The starting design is a 70-residue minibinder against a Clostridia acetyltransferase of the GNAT family. Every structure and effect on binding described here is computed, not measured.

Target sequence: MELIKVEIKDADRLAPLVAAFRTQLRSYKGIKSQPNIEAGKEEAIEFLESGFPIYAVEDNGSFTGYIICRIDEPCLWVEHIFVCEEYRRKGIATMLFKKAEEIAESMGEETVYNYVHPNNENMIQFLRSKGYSVLNMIEIRKPYKDEKLTTTIQVGKETFDY

Starting binder sequence: MPEYKYRYVLPVRDPNATQERLRALAERHAAELRAEGFTATVEDEEESAVVIAQDPDGDLYRFRFPVNFI

Folding the sequences together gives this model.
Amino acid sequence: MELIKVEIKDADRLAPLVAAFRTQLRSYKGIKSQPNIEAGKEEAIEFLESGFPIYAVEDNGSFTGYIICRIDEPCLWVEHIFVCEEYRRKGIATMLFKKAEEIAESMGEETVYNYVHPNNENMIQFLRSKGYSVLNMIEIRKPYKDEKLTTTIQVGKETFDY
Amino acid sequence: MPEYKYRYVLPVRDPNATQERLRALAERHAAELRAEGFTATVEDEEESAVVIAQDPDGDLYRFRFPVNFI
């Protein structure tokens, strides 16, 4: 397994993984969907041409996982991270996340930053296993007109809808 | 695909953002660009909205507002 920097020429190989990432995000809202490979390719190109670092783990010519980093000086954010289901529990997420941490360290930072959906329990447990135990802040808003949210979370003494 | 001189990705951190809200955000951005002398149009995309703009010198800009989180 080898970590590589993704370039425009690699967009076709990355596209299925970006499509799968989007399908996974929809599932946190209870939406079942089919991957859109063409949209995944266009999104990959958009990030690359916008200057976002993208890395992938390659195994036998196939991409097994990828990370997209957003650099918003001085902070580095994990914008996308995805590992193909059949390659999970093989240290691929660790390789990807370590690369993001290396980039942040080269900028003089001690951490990367993550916006994680509450339903992504696997990512939360992974991050905690890497020492990411700080809840930095929560974002709170009024409901949109006719919005129906069916899940709740407790923070301190308060319950929030999500 | 047109050749853009500048591309920007401006993530929306609201997992529950509707397409209408994403479009409204993009329309506000387009209005700000028009006030600065750009032409600008808004297009819908999956879980995102896009502003396609051109400055007075003819340079093309693309601003994408995707819903992003992990």

The binder's first and fourth strands present R7, R62 and R64 to an acidic target helix carrying E46 and E49. The loop after the first strand reaches target R141 and Y144, while the binder's last residue, I70, nestles among target F21, V78, I81, V116 and M123.

The first design is R7→Q/R13→M. Binder R7 forms salt bridges with target E46 and E49, and R13, in the loop, pairs with target E79 and rests on Y115. The result is a large predicted loss, with no reliable placement of the binder. Neutralizing both arginines probably removes useful attraction to these carboxylates.

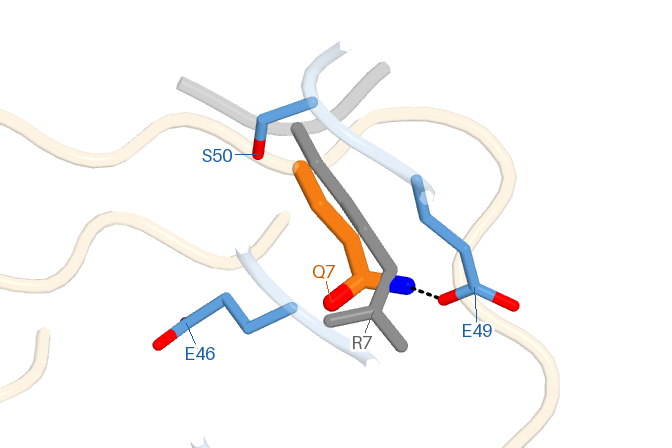
The R7→Q site, with the old side chain in gray, the new one in orange, and target E46, E49 and S50 in blue. Here and below, any dashes link polar atoms that lie close in one sampled model; the text follows the consensus of the predictions, so the two can differ.

In V9→E/D14→W, the first-strand valine lies against target E46, F47 and F52, and the loop aspartate bonds to target R141 and Y144. This pair is predicted to destabilize the complex severely. No dependable pose emerges, perhaps because glutamate brings charge to an aromatic patch and tryptophan gives up a salt bridge.

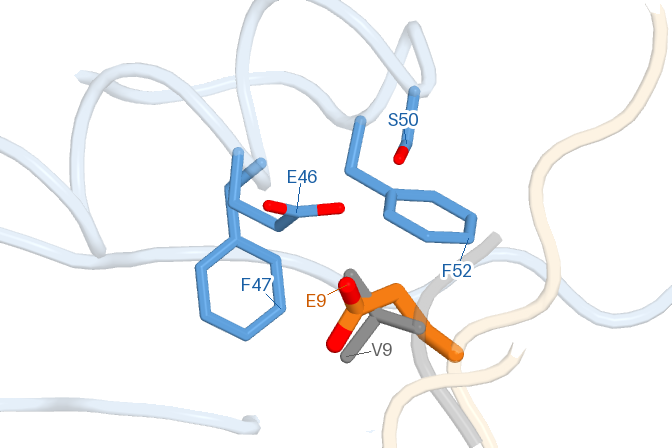
V9→E beside target E46, F47, S50 and F52.

R7→E/N68→S/F69→E alters the arginine facing the acidic helix and two tail residues: N68, which hydrogen-bonds to target R22 and E79, and F69, which contacts target L25, Y115 and H117. The design comes out far behind in the prediction, its position uncertain. Charge repulsion, shorter reach and lost aromatic packing could each contribute.

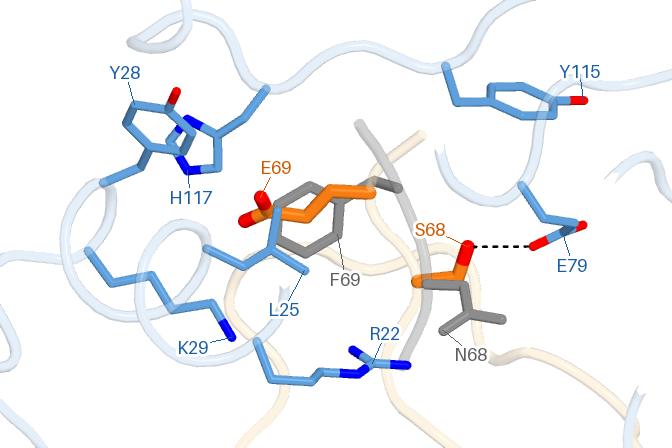
N68→S and F69→E with target R22, L25, E79, Y115 and H117.

Next comes P11→D/V67→S. First-strand P11 sits against target R70 and E79, and fourth-strand V67 hydrogen-bonds through its backbone to target R22. The mutations are predicted to impair binding greatly. Aspartate may repel target E79, though there is no trustworthy structure to check this against.

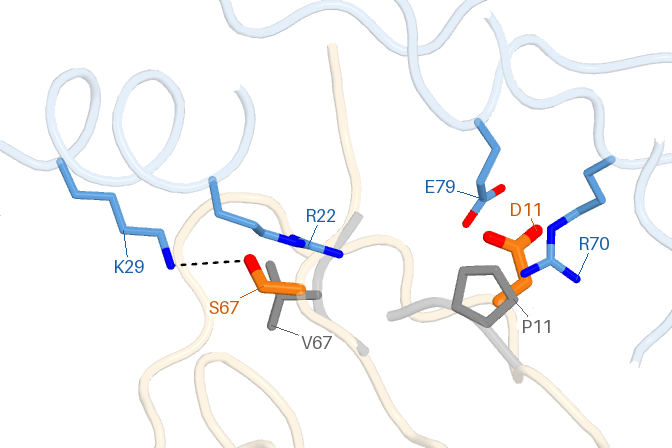
P11→D and V67→S with target R22, K29, R70 and E79.

V9→I/R21→H changes the valine on target F47 and F52, along with a first-helix arginine that touches and hydrogen-bonds to target Y144. This is a better predicted binder, and both mutations are carried forward. I9 keeps the valine's contacts, including a backbone hydrogen bond to target R70, while H21 simply rests against Y144. Isoleucine's extra carbon may fill the aromatic patch better, but histidine could share the credit.

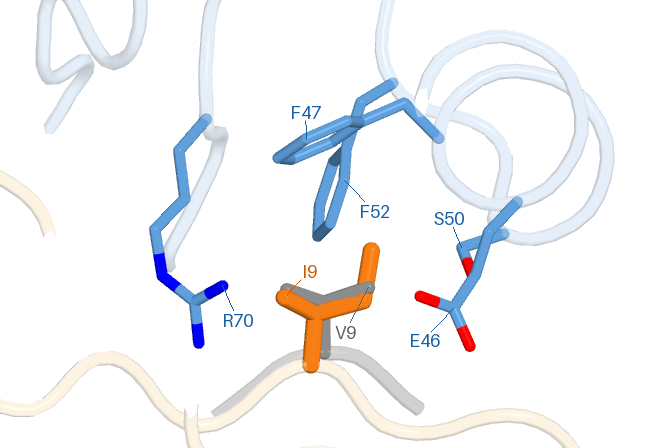
V9→I among target E46, F47, S50, F52 and R70.

P11→W/R13→F puts aromatic rings in place of the proline beside target R70 and the arginine paired with target E79. Against the best design so far, the predicted loss is large, and the binder finds no convincing seat. Bulky rings probably suit this charged spot poorly.

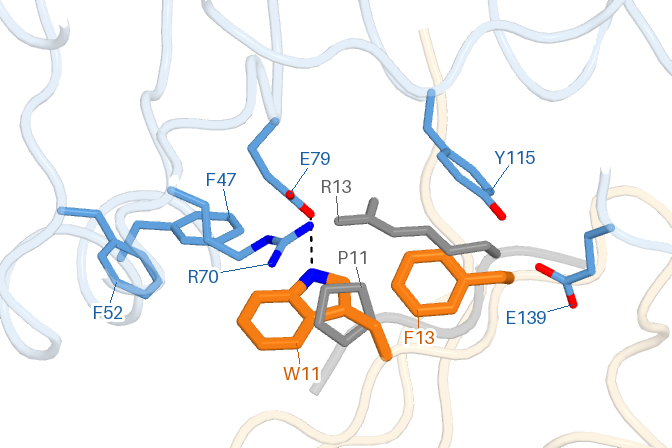
P11→W and R13→F near target F47, F52, R70, E79 and Y115.

D14→W/I70→F enlarges both the aspartate paired with target R141 and the terminal isoleucine in the target's hydrophobic pocket. It makes a much poorer predicted binder, whose contacts cannot be read reliably. Phenylalanine may crowd the pocket, or losing the aspartate's salt bridge may be enough.

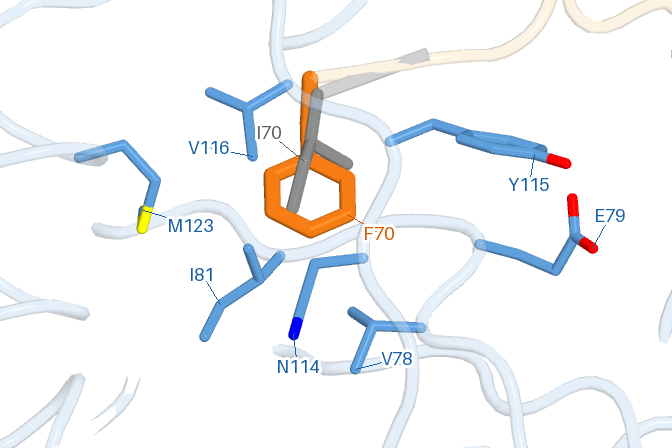
I70→F amid target V78, I81, N114, V116 and M123.

With D14→L/E47→R, two acidic loop residues change: D14, the partner of target R141, and E47, the partner of target R26. The design falls far behind in the prediction and has no well-defined pose. Neither replacement can pair with arginine, and the new R47 would likely repel target R26.

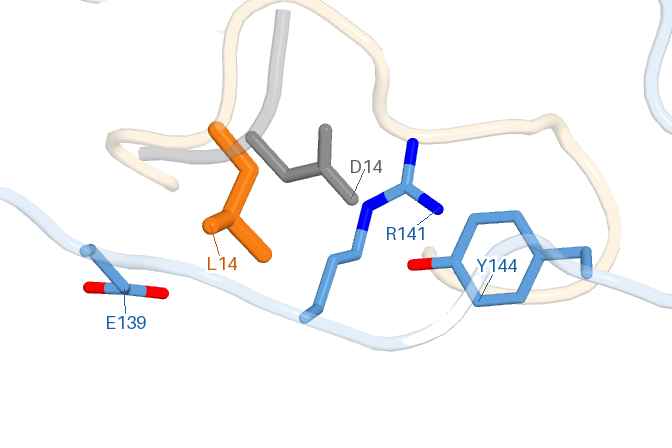
D14→L next to target E139, R141 and Y144.

D14→S/V67→L places a small hydroxyl where aspartate meets target R141 and Y144, and lengthens the valine whose backbone bonds to target R22. A large predicted loss follows, leaving the binder's placement unresolved. Tryptophan, leucine and serine all remove the charge at position 14, which suggests that it matters, although none is tested alone.

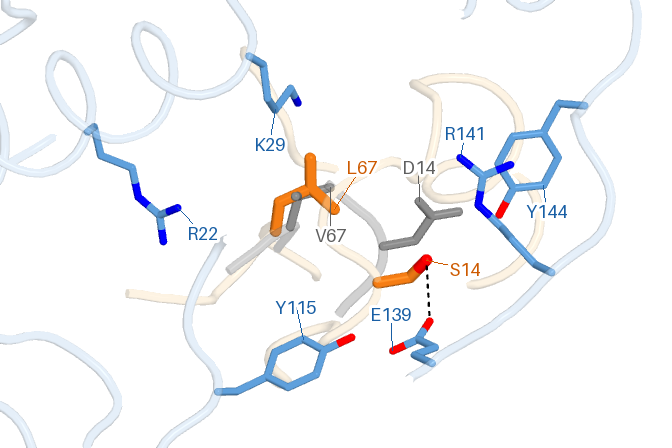
D14→S and V67→L with target R22, K29, R141 and Y144.

I9→F/N68→F replaces the isoleucine on the aromatic patch and the asparagine hydrogen-bonded to target R22 and E79. Together they are predicted to destabilize the complex strongly. No credible arrangement results; one ring may be too large for its site, and the other cannot supply the amide's hydrogen bonds.

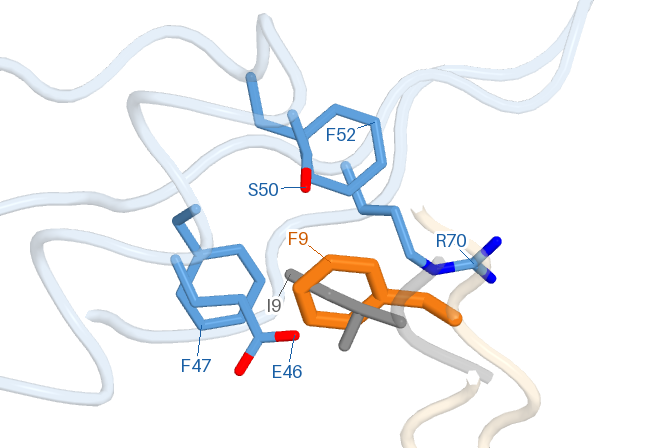
I9→F facing target E46, F47, S50, F52 and R70.

On the fourth strand, R62→P/R64→K changes two arginines that form salt bridges with target E46, with R64 also reaching target E43. The pair is predicted to impair binding sharply. K64 still pairs with E46, but P62 makes no lasting contact, and binder R7 loses its own bridge to that glutamate. Proline removes a charge and, lacking a backbone NH, may also distort the strand.

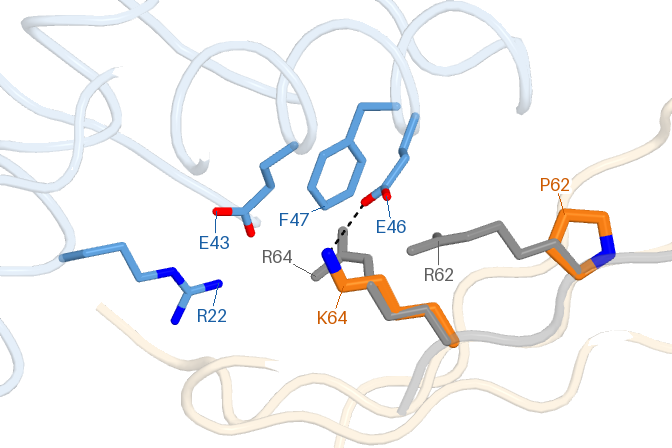
R62→P and R64→K opposite target R22, E43, E46 and F47.

On the first strand, Y8→T/P11→S replaces a tyrosine with no consistent target contact and the proline against target R70. The design comes out ahead in the prediction and becomes the best design so far. S11 hydrogen-bonds to target R70 and E79, while T8 just grazes target S50 and F52. Elsewhere, binder N68 gains a hydrogen bond to target H80, and binder R64 loses its bridge to target E46. A small hydroxyl that can both donate and accept plausibly suits the charged pair, though T8 may also help.

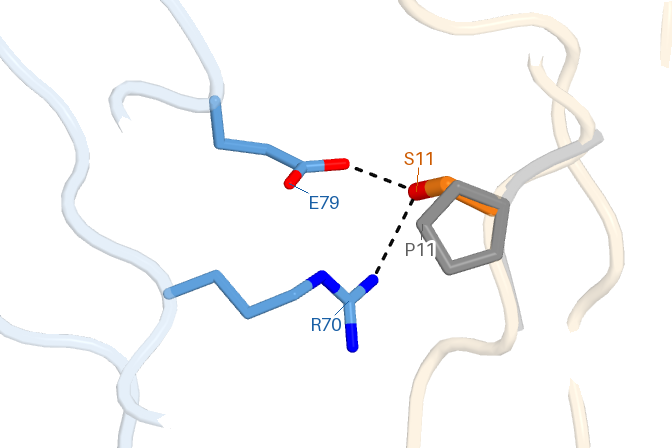
P11→S alongside target R70 and E79.

R7→S/R64→M removes the arginine bridging target E46 and E49 and the one now bridging target E43. Predicted binding is essentially unchanged, and the mutations are not kept. S7 hydrogen-bonds to target S50, M64 lies against target E46, and binder R62 also loses its salt bridge. The contacts do not explain why shedding these charge pairs costs so little, but R7 appears dispensable here.

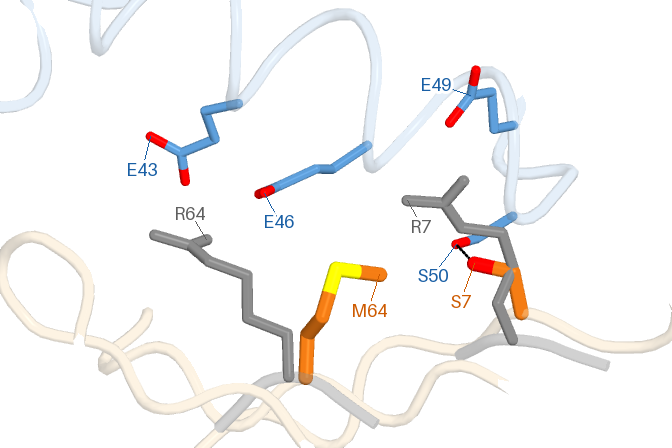
R7→S and R64→M along target E43, E46, E49 and S50.

I9→F/H21→Q revisits the isoleucine on target F47 and F52 and the histidine that now hydrogen-bonds to target Y144. This is a far poorer predicted binder. F9 keeps the aromatic contacts but trades target E46 and S50 for R70 and E79, and binder S11 loses its bond to R70. Q21 touches Y144 without a hydrogen bond. Both designs containing F9 fare badly, consistent with a ring too bulky for this position.

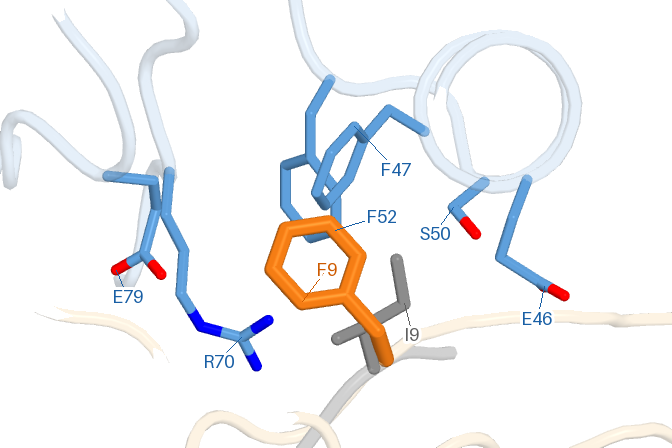
I9→F with target E46, F47, S50, F52, R70 and E79.

T8→F/F69→R/I70→Q changes the peripheral threonine, the phenylalanine against target L25, Y115 and H117, and the isoleucine in the pocket. The predicted loss is severe, and the binder cannot be placed with any certainty. Putting polar groups at two hydrophobic tail positions is the likeliest cause.

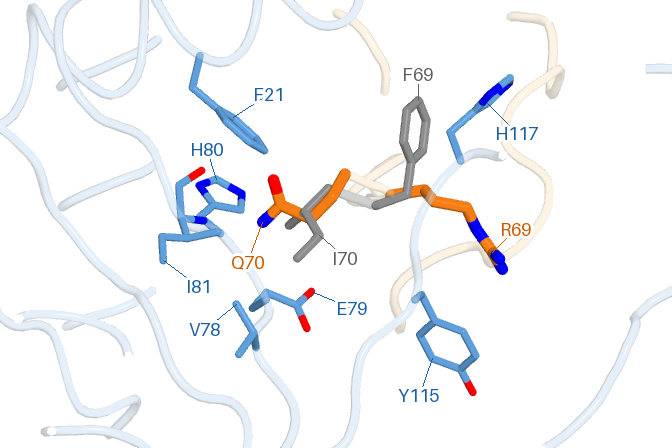
F69→R and I70→Q among target F21, V78, I81, Y115 and H117.

R64→K/P66→R/V67→P reworks the fourth strand, where R64 pairs with target E43, P66 brushes target R22, and the V67 backbone bonds to that same arginine. The combination is predicted to stabilize the complex and is kept. K64 forms a salt bridge with target E46, R66 takes over E43, and P67 preserves the backbone bond. Giving each glutamate its own partner may outweigh placing R66 near the positive target R22, though the three mutations cannot be separated.

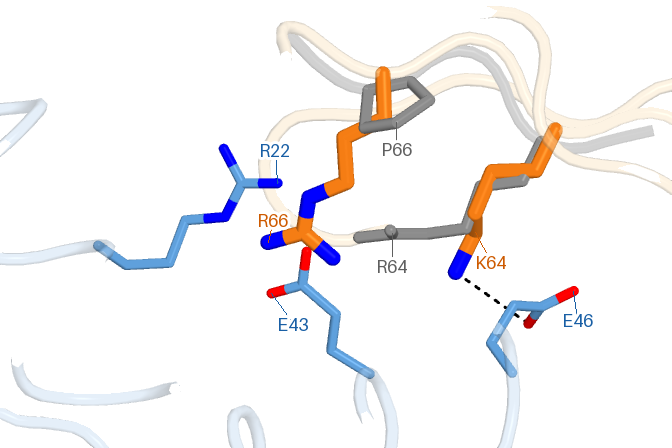
R64→K and P66→R beside target R22, E43 and E46.

This design is the best overall and a far better predicted binder than the start. It carries Y8→T/V9→I/P11→S/R21→H/R64→K/P66→R/V67→P.

Final binder sequence: MPEYKYRTILSVRDPNATQEHLRALAERHAAELRAEGFTATVEDEEESAVVIAQDPDGDLYRFKFRPNFI

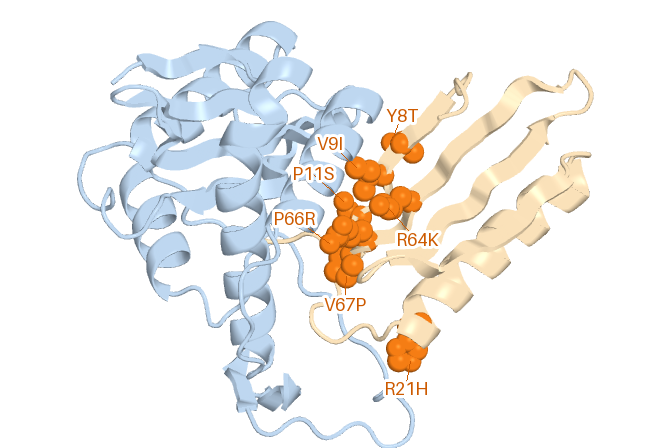
The final complex, with the target pale blue, the binder pale orange, and side chains that differ from the start as orange spheres.

For this target, the predictions favor well-fitted hydrophobic groups flanked by complementary polar ones, with the caveat that every mutation is tested in combination. The binder's hydrophobic contacts come chiefly from I70 in the pocket, aromatic F69 beside it, and a branched aliphatic residue at position 9 on target F47 and F52.

Around these, the favored binder has a small hydroxyl at 11 for target R70 and E79, with R13 and N68 also engaging E79. It keeps acids at 14 and 47 for target R141 and R26, and offers basic residues at 62, 64 and 66 to target E43 and E46, although the charges at 7 and 64 can be given up together in at least one setting.

The predictions disfavor designs with bulky rings at binder positions 9 or 11, acids along the first strand, no charge at 13 or 14, or polar residues at 69 and 70. Proline seems to depend on its location: it accompanies a large predicted loss at 62, where it replaces a salt bridge, but is accommodated at 67, where the backbone contact survives.